Shaping a minibinder against a GIY-YIG domain protein

The binder covered an arginine-rich surface of a GIY-YIG domain-containing protein from Hyphomicrobium, formed by a strand, neighbouring helices and several loops. All structures and outcomes here were computed predictions, with no experimental confirmation.

Target sequence: MLSVPELFRRASIEMRGPVPWGSPVNDTSSGVYVIALAETAANFTQNLSEDQLKRWNADQEIIYIGRATRLRKRIAQFYRHEYGRSSPHRGGQDIKLLTGLTQLYWGDATDFANAEKTMIDAFRNEVGALPFGNRMRSAQKRALSN

Starting binder, 68 residues: MSEDDRLLLFQKEFVAYLKSKGVEGFESISDMREYAKKNGFLLSDYGLEDDEDSWVDVMDYFIDEIRK

A model of the two together, with the target as the first chain:
């Protein structure tokens, strides 16, 4: 299992939190945020489809790694996003299907896109998969337009 | 019209354009932003700030639309 403190240490980012899911974050800087399971006994996956269960990492607490141009604004967008809507945070919405307590960590980073990549790469190297809530993007496809 | 609604409108129009050109993906969010700029799709035309968080949302919407 890769811990949240170790993830932040590998990225050389000062870890802040955890706070419970839904707690306001009064940090207007750029940076990264991490969502993790906050309990061990819950049945987090009872609402997941077969395809969604394939992405579940059974022994991992980290379920989402994200970046933000503005941490407070981006995290508030994530909190208010309604499952199934196109915005404001469709990319991370599958974590809202989980049934159980979750918590949020964050850290400041000026090069927040590289910080996110470093954290996601560290998780993938350790676990062999993306966090449950993270989506595969353009790494598997090429643009064909010219 | 709310900021969320304006972003949704942008997403729908831009992704419709991408589908019309047979675009199936981008290597990065930066590549998508440059493609959009080159082809006249500007978040500022929809009253939105041109920030990376908006483009993450555009990318995620695009991926969902092409995987349907």
């Amino acid at each position: 299992m890769l811990s949240v403190p170790e993830l932040f240490r590998r990225a050389s980012i000062e870890m802040r939190g955890p706070v419970p899911w839904g707690s306001p974050v009064n940090d207007t800087s750029s940076g990264v945020y991490v969502i993790a399971l906050a309990e061990t006994a819950a049945n987090f996956t009872q609402n997941l489809s077969e395809d969604q269960l394939k992405r579940w990492n059974a022994d991992q607490e980290i379920i989402y790694i994200g970046r933000a141009t503005r941490l407070r604004k981006r995290i508030a967008q994530f909190y208010r996003h309604e499952y199934g809507r196109s915005s404001p945070h469709r990319g991370g919405q599958d974590i809202k299907l989980l049934t159980g307590l979750t918590q949020l960590y964050w850290g400041d980073a000026t090069d927040f896109a590289n910080a996110e990549k470093t954290m996601i790469d560290a998780f993938r190297n350790e676990v062999g998969a993306l966090p449950f809530g993270n989506r595969m993007r353009s790494a598997q496809k090429r643009a064909l337009s010219n | 019209m709310s900021e969320d609604d304006r972003l949704l409108l942008f997403q729908k129009e831009f992704v419709a354009y991408l589908k019309s050109k047979g675009v199936e993906g981008f290597e990065s969010i930066s590549d998508m932003r440059e493609y959009a700029k080159k082809n006249g799709f500007l978040l500022s035309d929809y009253g939105l700030e041109d920030d990376e968080d908006s483009w993450v949302d555009v990318m995620d919407y695009f991926i969902d639309e092409i995987r349907k």

The binder met this positive surface largely with acids. On its first helix, E3 and D4 paired with target K73 and R80. On its third, E52, D57, D60 and D64 formed salt bridges with target arginines, while D53 hydrogen-bonded to target T69. Each trial mutated the best design so far, called the reference, and was compared with it.

In trial 1, E27D + E52D was predicted to bind far more strongly than the start and became the reference. The shorter D52 kept its salt bridge to target R67 and its packing against F112. Loop residue D27 gave up bonds to target S138 and R142, while binder F26 and Q11 gained hydrogen bonds to target A139 and S86. Shorter acids may have seated the binder better, though neither was tested alone.

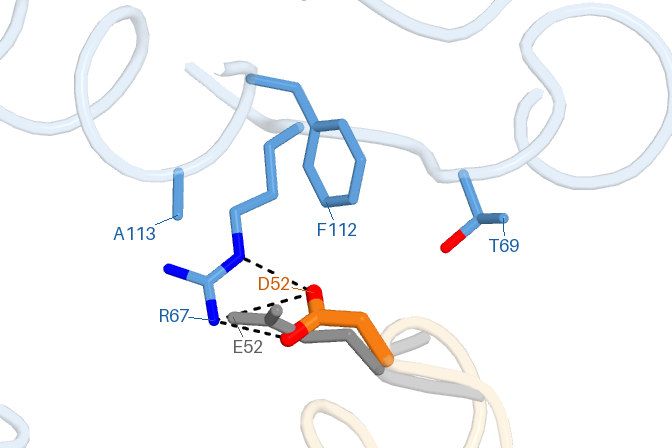
E52D beside target R67, T69, F112 and A113, with the old side chain gray, the new one orange and target residues blue. The close-ups each come from a single predicted structure, whose polar contacts are dashed; the discussion ignores those that don't recur across predictions.

In trial 2, adding D4E + D57S was expected to weaken binding. E4 still lay against target P88 but lost its bonds to R80 and S87, and S57 could not keep the salt bridge to target R74. Either mutation could have been responsible.

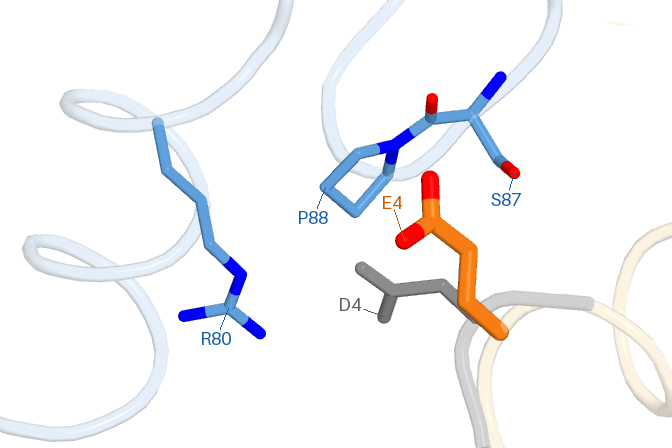
D4E beside target R80, S87 and P88.

For trial 3, E3D + D53V, the predicted outlook was strongly negative. D3 still paired with target K73, but valine lost the hydrogen bonds to target T69 and the packing against A68 and R74, and the binder shifted. This suggested that D53 helped fix its position.

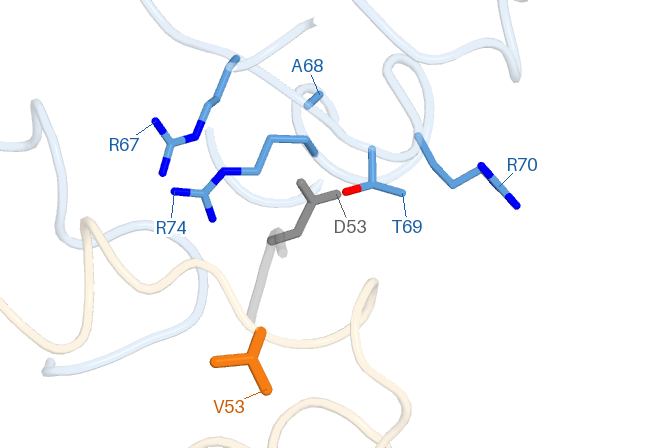
D53V beside target A68, T69 and R74.

Trial 4 tested D27E + V56T, and the computed verdict was detrimental. E27 found no lasting partner, and T56 on the third helix only grazed the same target arginines as valine had. The backbone bond from binder F26 to target A139 disappeared, but the contacts explained little else.

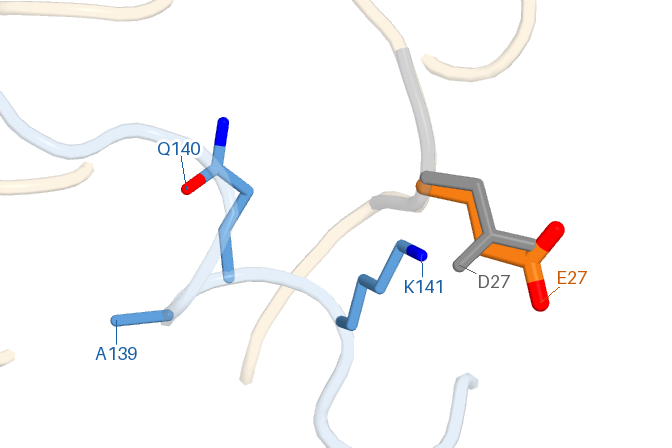
D27E beside target A139, Q140 and K141.

According to the prediction, E24Y + R67K in trial 5 bound worse than the reference. Loop residue Y24 merely brushed target A139 and Q140, while lysine at binder position 67 lost the arginine's hydrogen bond to the target M136 backbone. The two effects could not be separated.

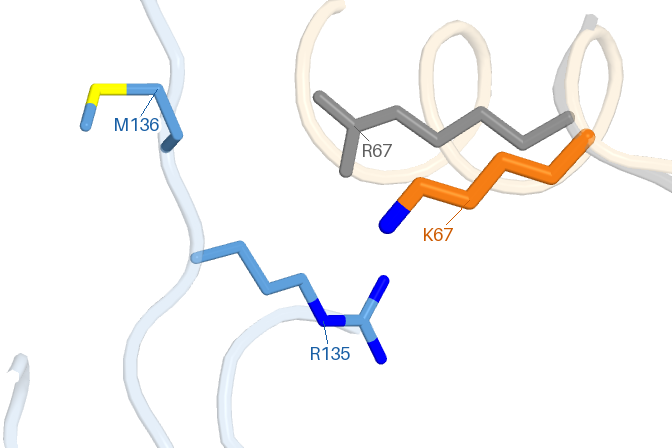
Binder R67K beside target R135 and M136.

In trial 6, D4Y + D53Y was predicted to bind far more weakly. The binder could no longer be placed reliably, so its new contacts were unknown. Bulky rings presumably suited poorly the sites where small acids had bonded to target R80 and T69.

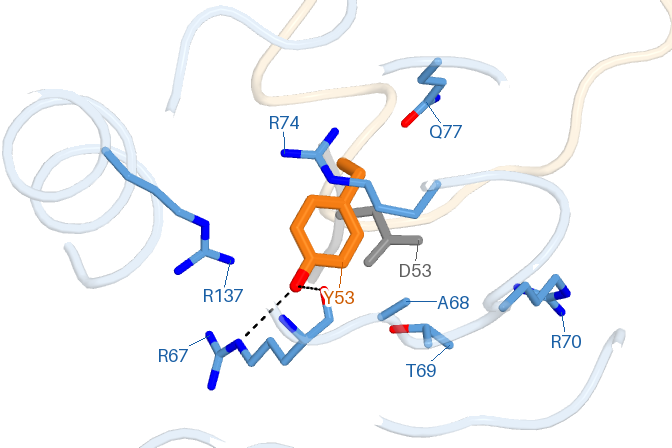
D53Y beside target A68, T69 and R74.

In trial 7, adding D57N + D60F was expected to weaken binding greatly. N57 exchanged its salt bridge with target R74 for hydrogen bonds to the backbone of S86 and R90. F60 lay against target R90, G91, R135 and R137 but lost the salt bridge to R137. Removing two neighbouring acids may have left too much positive charge unpaired.

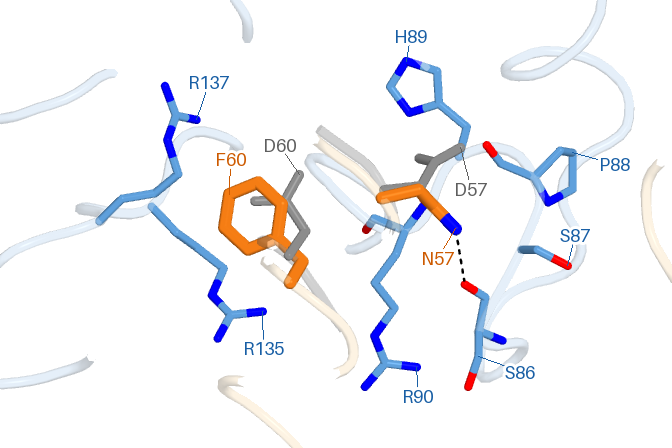
D57N + D60F beside target S86 through R90, R135 and R137.

For trial 8, D5E + D27E, the predicted outlook was neutral, and the reference stayed. Position 5 on the first helix lost a faint contact with target R85, and E27 only skimmed target S138. Both positions appeared peripheral, which cast suspicion on V56T in trial 4.

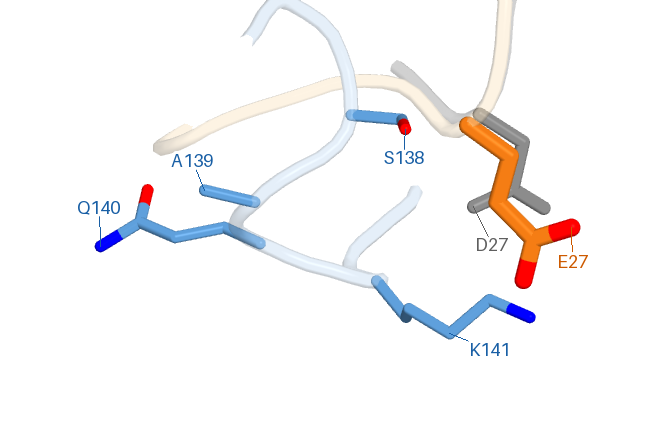
D27E beside target S138 through K141.

Trial 9 tested D5H + F26W, and the computed effect was inconsequential, so neither was kept. H5 had no stable partner. W26 retained the bond to target A139, which ran between backbones and so could plausibly tolerate a different side chain.

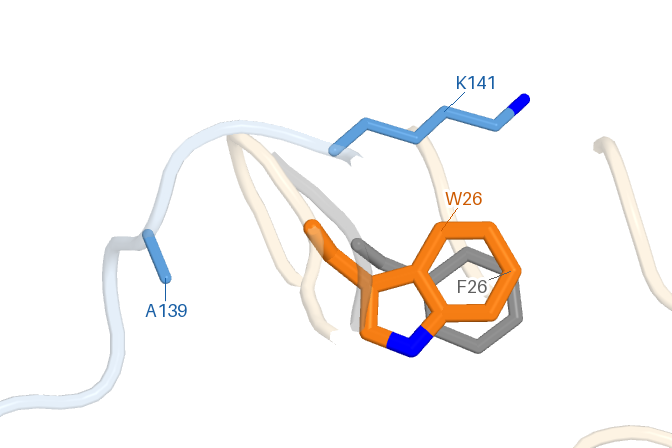
F26W beside target A139 and K141.

As modelled, V56E + M59W in trial 10 bound worse than the reference. E56 gained salt bridges to target R67, R74 and R137 but approached the like-charged E116, and W59 spread from target R137 onto S138 and A139. Meanwhile binder D60 switched from target R137 to R135, and binder Q11 lost its bonds to target S86. The new contacts apparently came at the expense of existing ones.

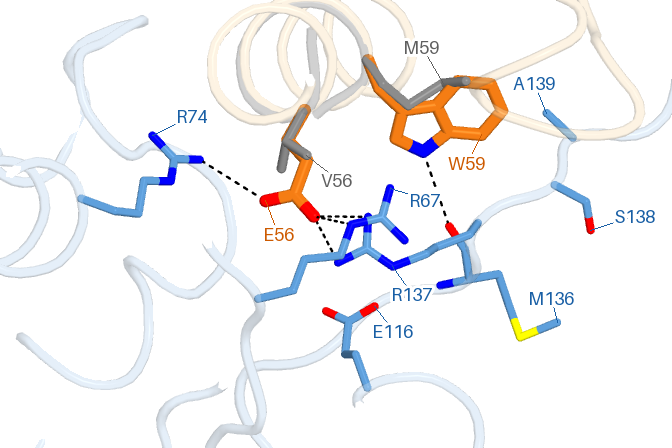
V56E + M59W beside target R67, R74, E116 and M136 through A139.

In trial 11, Q11F + V56R was predicted to show far weaker binding. F11 rested against target S86 and S87 but could not reproduce glutamine's hydrogen bonds. R56 paired with target E116 yet crowded the positive R67 and R137. Both lost bonding and charge repulsion were plausible causes.

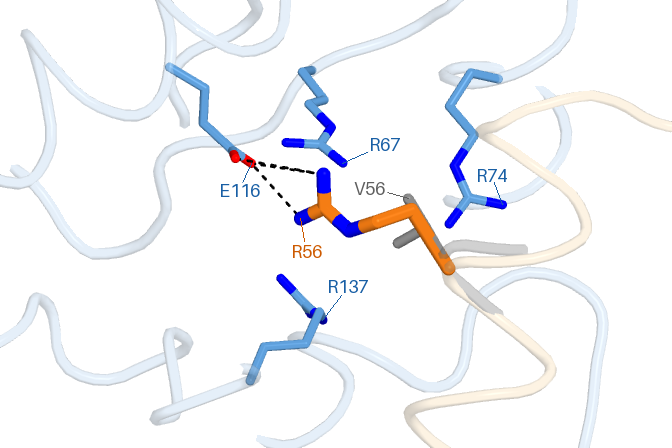
V56R beside target R67, R74, E116 and R137.

In trial 12, adding E3Q + D53Q was expected to make binding much weaker. No dependable binding arrangement emerged. The amides removed the charges facing target K73 and R74, and glutamine may also have been too long for the site beside target T69.

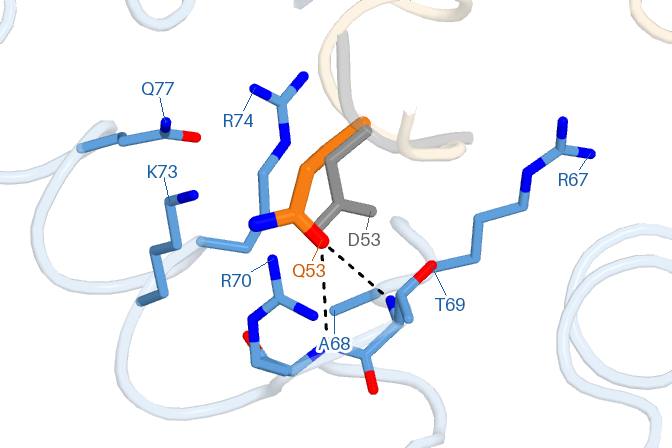
D53Q beside target T69, K73 and R74.

For trial 13, I29V + D57N, the predicted outlook was positive, and the pair entered the reference. V29 on the second helix remained at the edge of the interface. N57 left target R74, hydrogen-bonded to the backbone of S86, H89 and R90, and nestled against S87 and P88. Unlike aspartate, asparagine can donate hydrogen bonds to backbone carbonyls, which probably suited this loop. In hindsight, D60F was the likelier problem in trial 7.

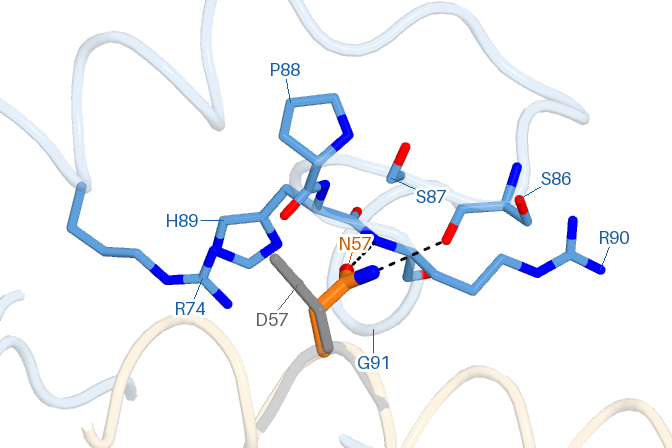
D57N beside target R74 and S86 through G91.

Trial 14 tested D53N + I63R, and the computed verdict was unfavorable. N53 kept hydrogen bonds to target T69 but carried no charge beside R74. On the same helix, R63 abandoned isoleucine's packing against target R137 and approached the positive R135. Either mutation could have worsened the charge match.

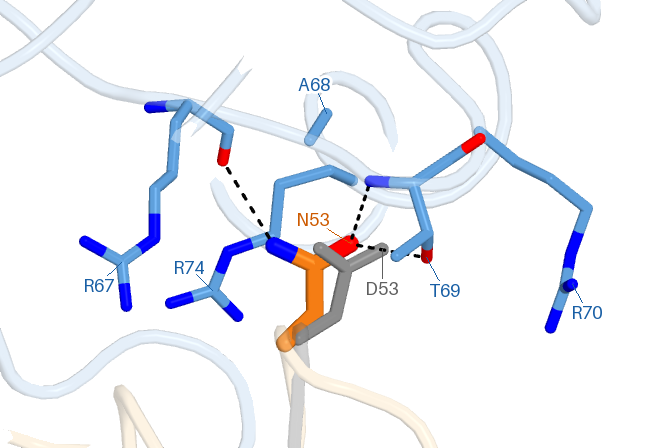
D53N beside target R67 through R70 and R74.

According to the prediction, F26E + R67Q in trial 15 bound about as well as the reference, which was retained. E26 gained a salt bridge to target R142, and binder Q67 hydrogen-bonded to target R135 in place of the M136 backbone. These seemingly attractive contacts brought no clear net gain.

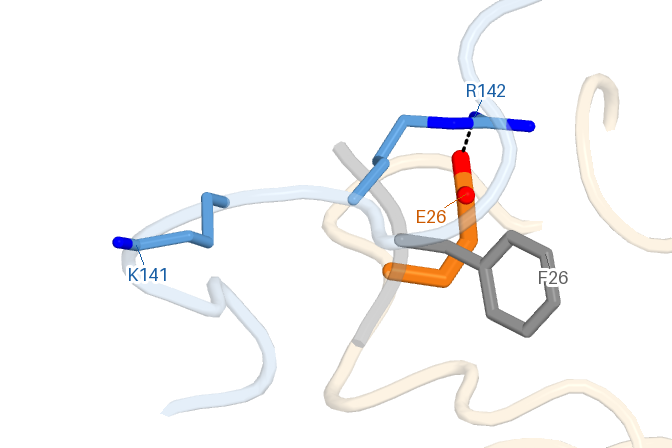
F26E beside target K141 and R142.

In trial 16, D27E + N57D was predicted to bind more weakly. Both starting residues returned, along with their salt bridges to target R142 and R74, but asparagine's bonds to the target loop vanished. Since D27E had appeared harmless in trial 8, the result supported the value of N57.

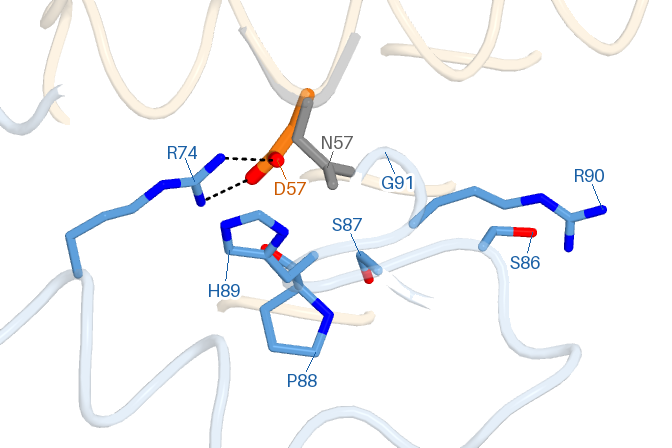
N57D beside target R74 and S86 through G91.

In trial 17, adding E3L + G25V was expected to weaken binding sharply. L3 lost the salt bridge to target K73, which paired with binder E49 and D51 instead. V25 gained packing against target A139, but replacing glycine may have strained the binder's loop. Neither effect was isolated.

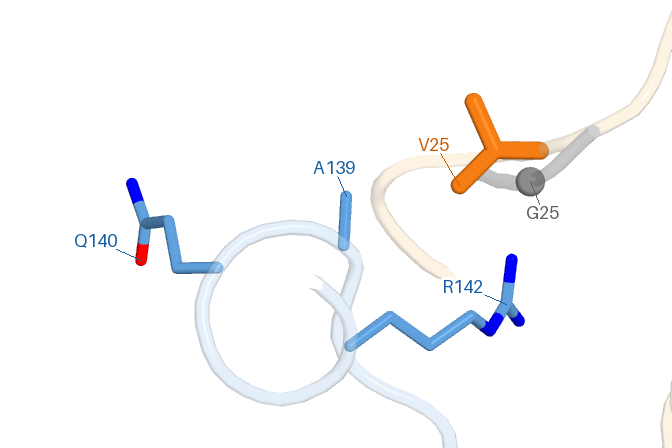
G25V beside target A139, Q140 and R142.

For trial 18, M32I + Y61F, the predicted outlook was positive, and both were kept. Position 32 on the second helix had no lasting target contact before or after. F61, lacking tyrosine's hydroxyl, lay against target R90 as well as S86, and binder Q11 regained a hydrogen bond to target S86. Better packing at the interface or within the binder could have accounted for the gain.

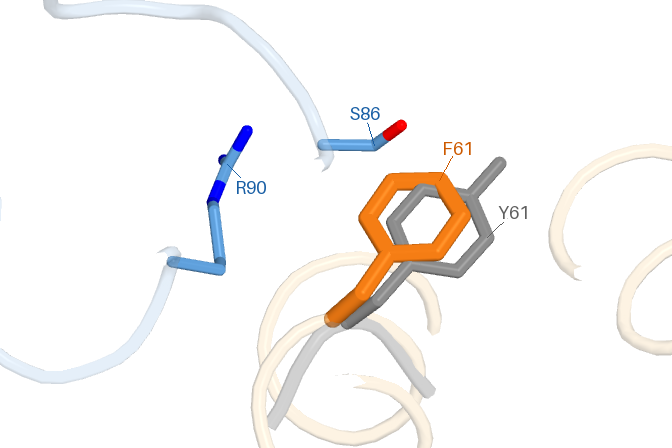
Y61F beside target S86 and R90.

That design was the best overall and was predicted to bind far better than the start. It carried E27D + I29V + M32I + E52D + D57N + Y61F.

Final binder sequence: MSEDDRLLLFQKEFVAYLKSKGVEGFDSVSDIREYAKKNGFLLSDYGLEDDDDSWVNVMDFFIDEIRK

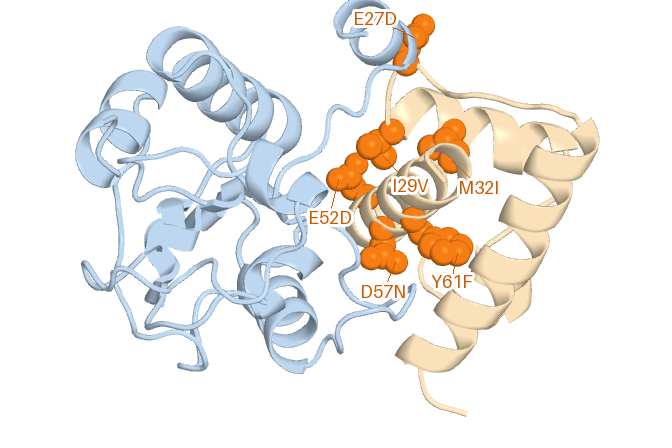
The final complex, with the target pale blue, the binder pale orange and side chains that differ from the start as orange spheres.

For this target, the predictions favored precisely placed acids: binder E3 and D4 facing target K73 and R80, D52 facing target R67, and D60 facing target R137. Binder D53 beside target T69 appeared especially important, since every pair that replaced it fared worse. The unmutated E49, D51 and D64 added salt bridges to target R70 and R90. Along the target loop from S86 to R90, neutral partners were favored, with amides at binder positions 11 and 57 and phenylalanine at 61, while hydrophobic M59 and I63 lay against target R137.

The predictions disfavored variants with bulky or hydrophobic residues replacing the key acids, added positive charge near target arginines, or a polar or charged substitute for binder V56. Because mutations came in pairs, these preferences remained inferences, but an extra salt bridge was repeatedly insufficient to improve the predicted binding.